User: The target is an ExbD/TolR family protein from Stenotrophomonas.
Target sequence: DRPDPPPPIELRLDASSQLSWDGQPMAIGDLQSRLQAQASEHAGNLPELRISTDPSAEYDGMAKILAAAEATGMQRIAFVQ
Starting nanobody, numbered sequentially: QVQLVESGGGLVQAGDSLRLSCAASGRTFSTYSIGWFRQALGKEREFVAVIFSFGDSTYYTDSVKGRFTISRDNAKNTVYLQMNSLKPEDTAVYYCARLSPSGYGSGSSGDPFDYWGQGTQVTVSS

Folding the sequences together gives this model.
Amino acid sequence: DRPDPPPPIELRLDASSQLSWDGQPMAIGDLQSRLQAQASEHAGNLPELRISTDPSAEYDGMAKILAAAEATGMQRIAFVQ
Amino acid sequence: QVQLVESGGGLVQAGDSLRLSCAASGRTFSTYSIGWFRQALGKEREFVAVIFSFGDSTYYTDSVKGRFTISRDNAKNTVYLQMNSLKPEDTAVYYCARLSPSGYGSGSSGDPFDYWGQGTQVTVSS
């Protein structure tokens, strides 16, 4: 039997470059470890990352999100409006 | 150690196309995600596009979507930025950079992109 995929993770970077995870604010410095925990918990069936950014957000925040996703092996990334 | 070298910049007219190349020494690009950035005179450096190591997924800043295409040629160990329909506002020094495989803040320099090329100038006249 194949397990159901885990729910997608909704990452939002707002105009002030504040990160939220499923609507809850979090420190961007914690993102990589939190994604690593997801990767470890769901090995072989990783959740989709849905990333949205305010057009005013600084590139530094987006770059950190992408680096964290790269480092943790997140394979399914969607950039949403 | 990784060294990145950009090439292909130049002076062109609005509406023209250019293709930039980012070549790596050392290990192949097939194991790294590569981004392109640009910095216009008097402005902060701005993200342009990235191609990921996994599945060759890509992401573009809004101002270049539909005009620029990032691609990878693993046989040549090179990432390209095809820039079509160039505008004067695309004038900048263009840099390629490696997305840190260790992430940020985890024993790295703390920068999400850890190795940068020297840059190549693109000038678009009206």

Model: All structures and binding effects here are computed, so they are informed guesses rather than measurements.

User: Tag the nanobody candidate S33K/L99I as better, worse or tie in predicted binding.

Model: Worse. In CDR1, S33 hydrogen-bonds to target E70, while L99 in CDR3 rests against target L66, A67 and E70. The candidate has no reliable pose. Lysine could pair with glutamate, but may be too long here, and isoleucine's branching may fit poorly.

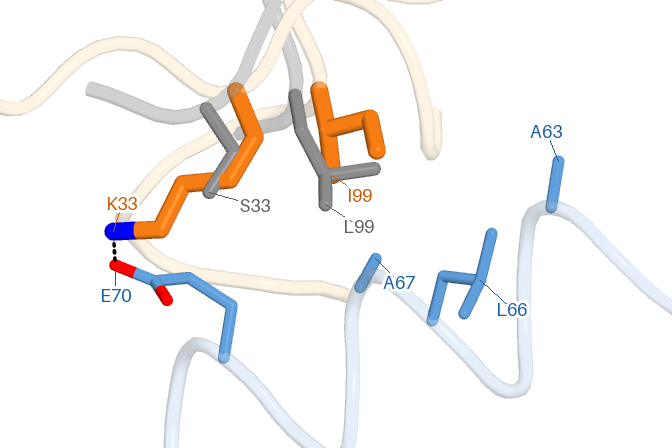
L99I/S33K near target A63, L66, A67 and E70, with old side chains gray, new ones orange and target residues blue. In every panel, a dashed line is a polar contact in that particular model; the description keeps to bonds found in a majority of the models.

User: Where does P101V/Y104F stand relative to the starting design?

Model: Behind it in predicted binding. In CDR3, P101 only grazes the target, but Y104 lies against target K64 and hydrogen-bonds to target Q32 and the I28 backbone. The new placement is uncertain. Phenylalanine lacks the hydroxyl that probably bonds to I28, and losing proline may loosen the loop.

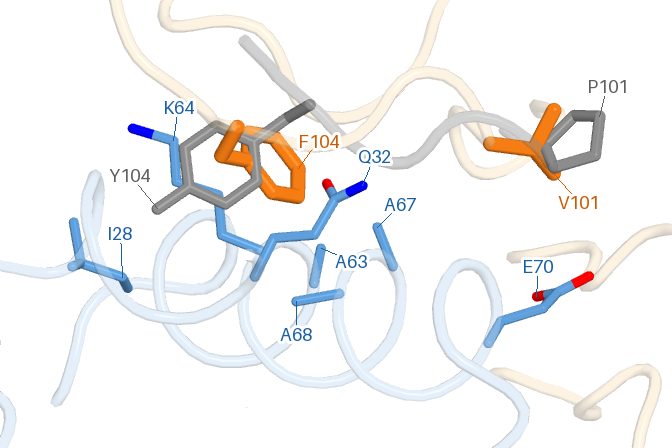
Y104F/P101V near target I28, Q32 and K64.

User: Should I prioritize S30N/Y104S?

Model: No, predicted binding falls, and no clear pose emerges. S30 in CDR1 has no lasting target contact, so suspicion falls on Y104S: serine keeps a hydroxyl but lacks the ring that covers target K64.

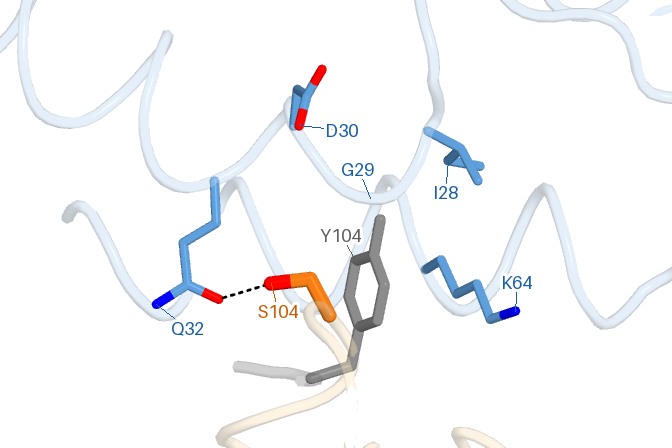
Y104S near target I28, Q32 and K64.

User: Will the target be bound less tightly after T58W/P112F?

Model: Yes, less tightly, by prediction. T58 in CDR2 just brushes target F79, and P112 in CDR3 sits against target A63 and K64. The new contacts are unresolved, but either large ring could crowd the interface.

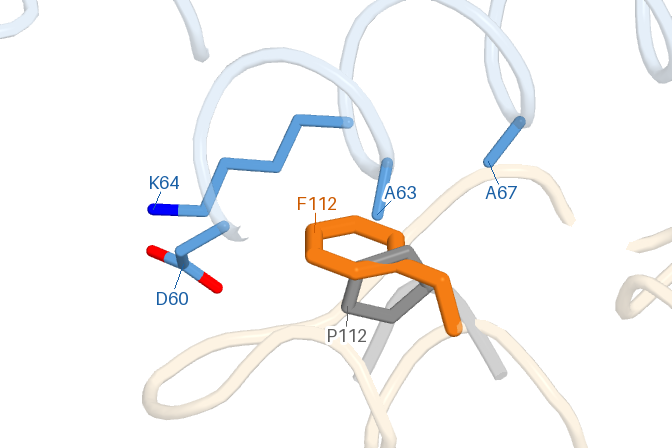
P112F near target D60, A63 and K64.

User: Is Y32N/S33K a stronger or weaker binder than the starting design?

Model: Weaker, as modelled, with no dependable pose. Binder Y32 in CDR1 hardly reaches target E70, whereas S33 hydrogen-bonds to it. Both candidates containing S33K fall behind, suggesting that a short polar side chain suits this spot, though neither isolates the change.

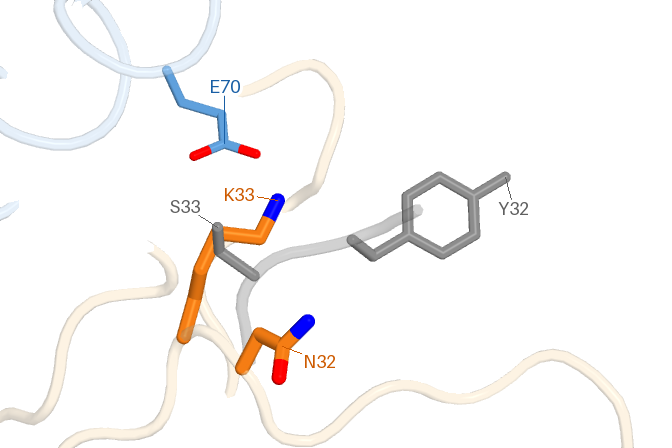
S33K/Y32N near target E70.

User: Claim: L99K/Y104H and the starting design bind about equally. True or false?

Model: False; it is predicted to bind far worse, and its position is unclear. Lysine puts a charge where L99 meets the nonpolar target L66 and A67, which is probably costly. Histidine may also be too short to replace Y104's bond to the target I28 backbone.

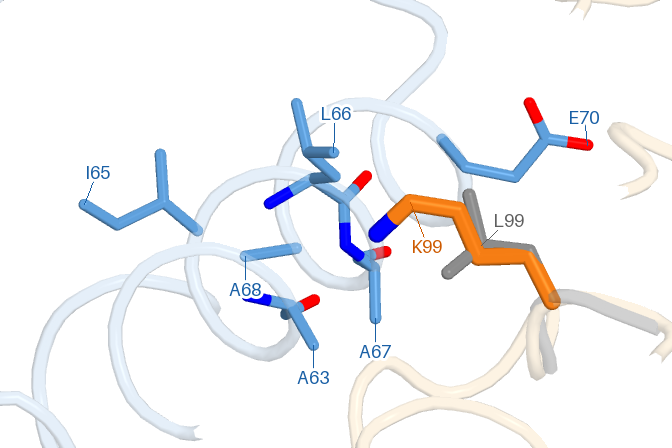
L99K, laid onto the earlier design's pose, near target L66, A67 and E70.

User: Tag S102A/S106G as better, worse or tie.

Model: A predicted tie, so the starting design stays. Binder residue 102 hydrogen-bonds to target Q32 through its backbone, and alanine preserves that bond, plausibly because it needs no hydroxyl. Also in CDR3, S106 has no stable contact, and glycine merely skims target G29.

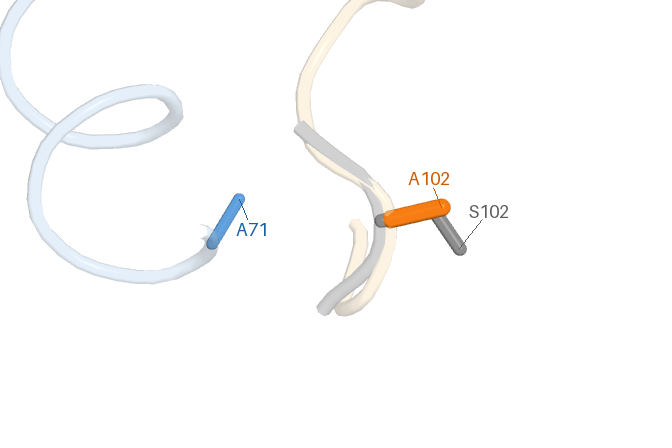
S102A near target A71.

User: Where does S100G/S102P stand relative to the starting design?

Model: Behind it in the predictions, without a settled pose. S100 in CDR3 only lightly touches target A67 and E70. Unlike alanine, proline at 102 removes the backbone NH and restricts the loop, which could disrupt the bond to target Q32.

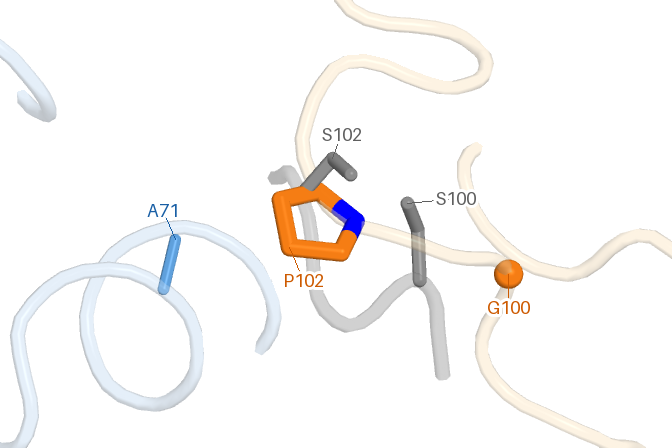
S102P/S100G near target A71.

User: Should I prioritize F54R/T58S?

Model: Yes, predicted binding rises greatly, and this becomes the best design so far. In CDR2, F54 lies against target Q75 and I77. Arginine instead contacts target G73 and Q75 and hydrogen-bonds to the M74 backbone, so a polar side chain may suit this loop. S58, like threonine, only grazes target F79.

Elsewhere, binder F47 and V50 gain target M62, and binder F52 trades target F79 for A69. Binder L99 loses target E70, and S102 loses its backbone bond to target Q32. The gain may reflect this wider resettling, and neither change can take sole credit.

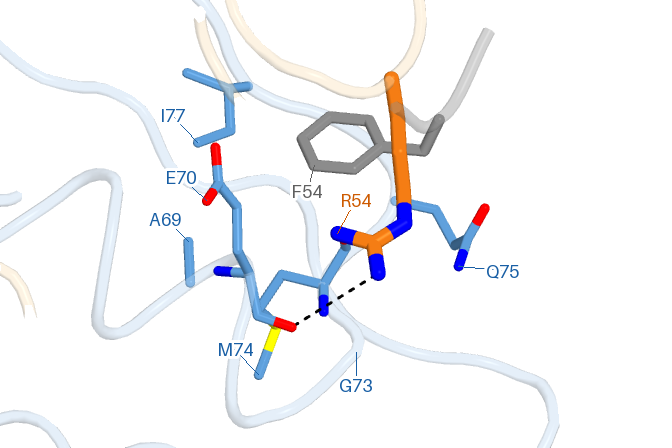
F54R near target G73, M74, Q75 and I77.

User: Will the target be bound less tightly after adding S100Y/D111L?

Model: Yes, far less tightly in the predictions, which leave the pose uncertain. D111 in CDR3 hydrogen-bonds to target Y59, something a leucine side chain cannot do. Tyrosine also adds considerable bulk where S100 just brushes target A67.

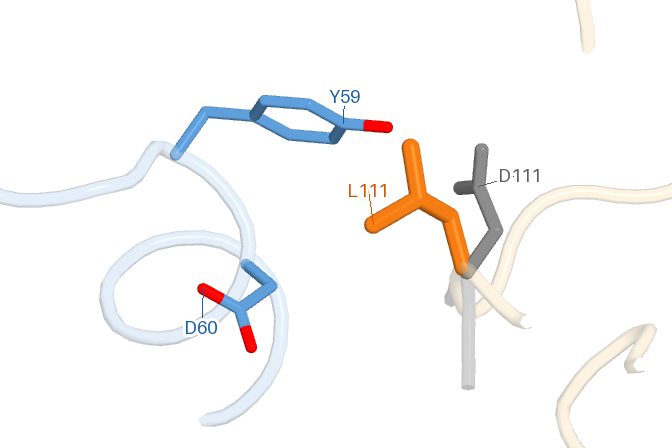
D111L, laid onto the earlier design's pose, near target Y59 and D60.

User: Is S53W/Y104S stronger or weaker than the best design so far?

Model: Much weaker, as computed, with no trustworthy placement. S53 in CDR2 nestles against target E70 and hydrogen-bonds to it, and tryptophan is probably too large for that role. Y104S again removes the ring lying on target K64.

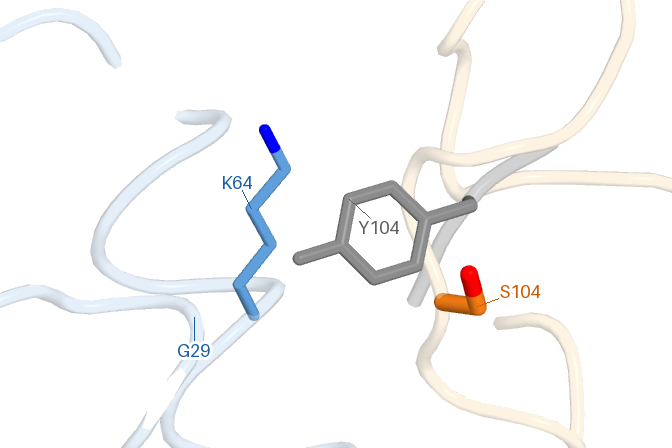
Y104S, laid onto the earlier design's pose, near target G29 and K64.

User: Claim: R54S/P112L and the best design so far bind about equally. True or false?

Model: False; predicted binding is far worse, and the new contacts cannot be assigned. Serine probably cannot span the distance from binder position 54 to target G73, M74 and Q75. Leucine replaces the compact, rigid P112 against target D60 and A63, and may distort CDR3.

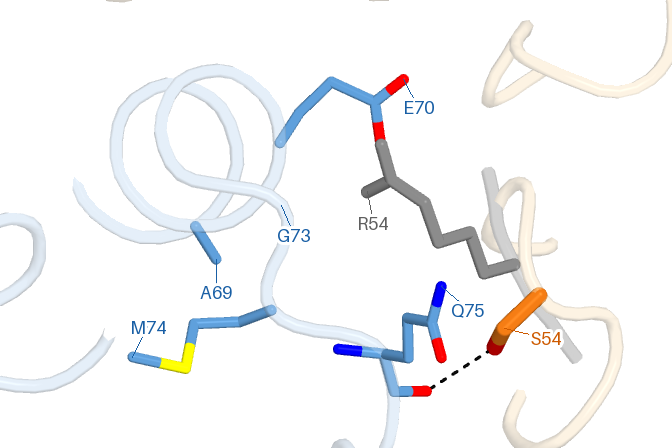
R54S near target G73, M74 and Q75.

User: Tag Y32N/F52L as better, worse or tie.

Model: Worse by a wide margin in predicted binding. F52 in CDR2 covers target L66, A69, E70 and I77, while leucine keeps only L66 and I77. Binder residue 32 grazes target E70 either way.

Binder F47 and V50 lose target M62, and S53 no longer rests on target E70. Binder Y59 gains a hydrogen bond to target T53, and P112 gains target K64, apparently without compensating. Position 52 seems to need a broad ring.

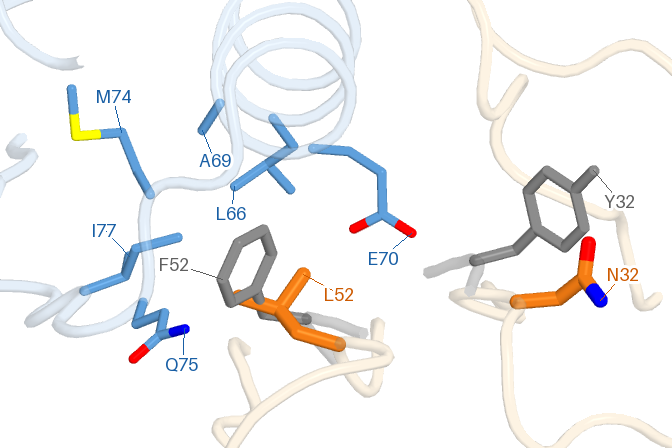
F52L/Y32N near target L66, A69, E70 and I77.

User: Where does S57D/Y59F stand relative to the best design so far?

Model: Far behind in predicted binding, with its pose in doubt. In CDR2, S57 hydrogen-bonds to the target I77 backbone and sits against I77 and F79, an unpromising setting for aspartate's charge. Binder Y59 contacts target T53, M62 and F79. Phenylalanine keeps its ring, though the lost hydroxyl could also matter.

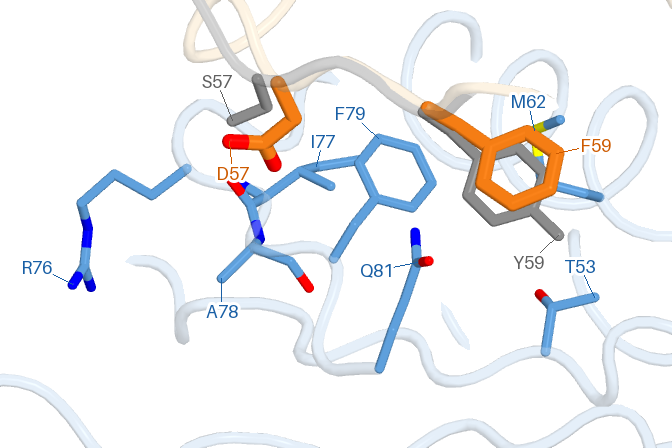
Y59F/S57D, laid onto the earlier design's pose, near target T53, M62, I77 and F79.

User: Should I prioritize S57V/Y59E?

Model: No, predicted binding falls steeply. Valine loses S57's contacts with target I77 and F79, including the hydrogen bond, and only skims target Q75. Glutamate keeps target F79 but loses T53 and M62.

Binder F47, V50 and F52 lose target Y59, M62 and A69 respectively, although P112 gains target K64. This patch seems to prefer a small hydroxyl-bearing side chain beside an aromatic one.

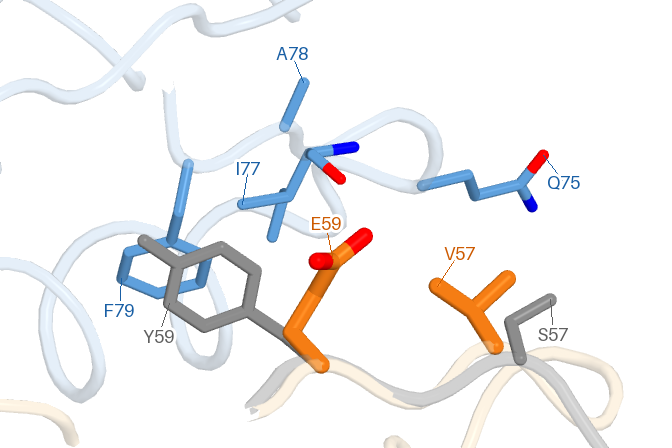
Y59E/S57V near target Q75, I77 and F79, with the old binder laid onto the new pose.

User: Will the target be bound less tightly after F52Y/S100G?

Model: No, it is predicted to be bound more tightly, making this the best design so far, with F54R/T58S retained. Tyrosine keeps F52's contacts with target L66, A69, E70 and I77 and adds hydrogen bonds to the backbone of target A69, E70 and M74. G100, like serine, hardly touches target A67.

Binder S53 and R54 lose their bonds to target E70 and M74 respectively. Even so, the added hydroxyl is the likeliest source of the gain, though it is not tested alone.

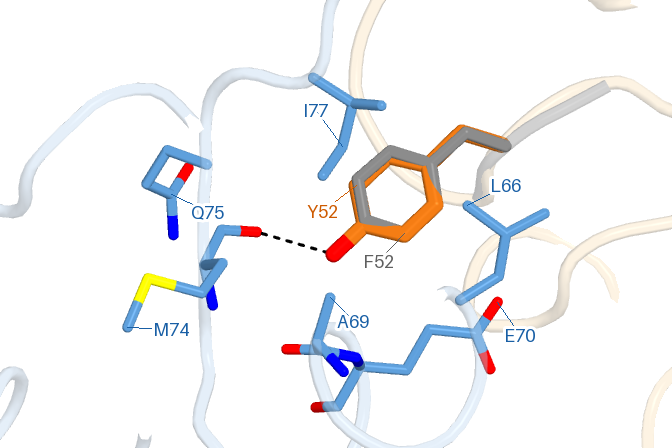
F52Y near target L66, A69, E70, M74 and I77.

User: Is Y32R/R54H stronger or weaker than the best design so far?

Model: Stronger, by prediction, so both changes are kept. Binder R32 only grazes target E70, as tyrosine does, though opposite charges may help. H54 keeps target Q75 but loses G73, while binder S53 regains its hydrogen bond to target E70. The contacts only partly explain the gain, but arginine at 54 appears replaceable.

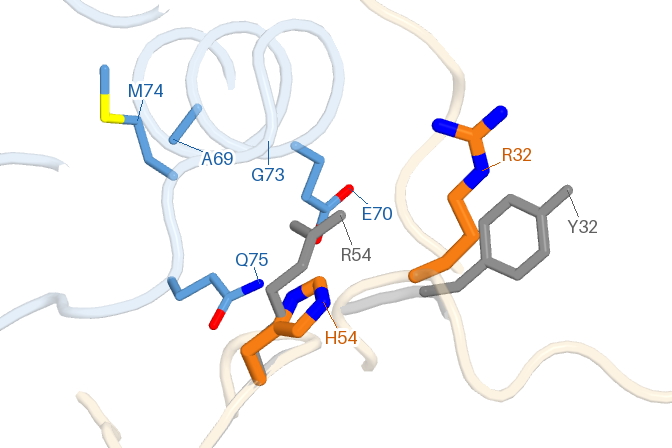
R54H/Y32R near target E70, G73 and Q75.

User: Which design is best overall, and what does this target want?

Model: The best carries Y32R/F52Y/R54H/T58S/S100G. It is predicted to bind far better than the starting design, with a confidently modelled interface.
Its sequence: QVQLVESGGGLVQAGDSLRLSCAASGRTFSTRSIGWFRQALGKEREFVAVIYSHGDSSYYTDSVKGRFTISRDNAKNTVYLQMNSLKPEDTAVYYCARLGPSGYGSGSSGDPFDYWGQGTQVTVSS

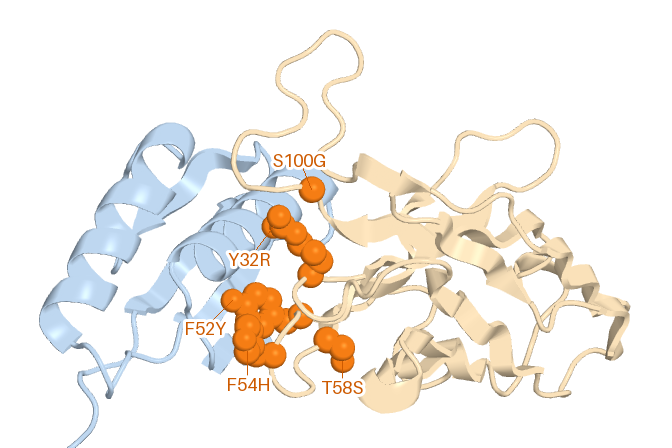
The whole final complex, with the target pale blue, the binder pale orange and the changed side chains as orange spheres.

The predictions favor nonpolar cover for target Y59, M62, A63, L66 and A67, supplied by binder F37, F47, V50, L99, P112 and F113. They favor tyrosine at binder 52, combining a ring against target L66 and I77 with a hydroxyl for nearby backbone, and tyrosine at binder 59 against target M62 and F79.

Around these, they favor small serines at binder 33 and 53 for target E70, and at 57 for the target I77 backbone. Binder 54 does well with histidine or arginine beside target Q75. D111, which bonds to target Y59, and Y104 are worth keeping.

They disfavor bulk at binder 33, 53, 100 and 112, charge at 57, 59 and 99, proline at 102, and losing the ring at 52. Because the changes come in pairs, these preferences at single positions remain inferences.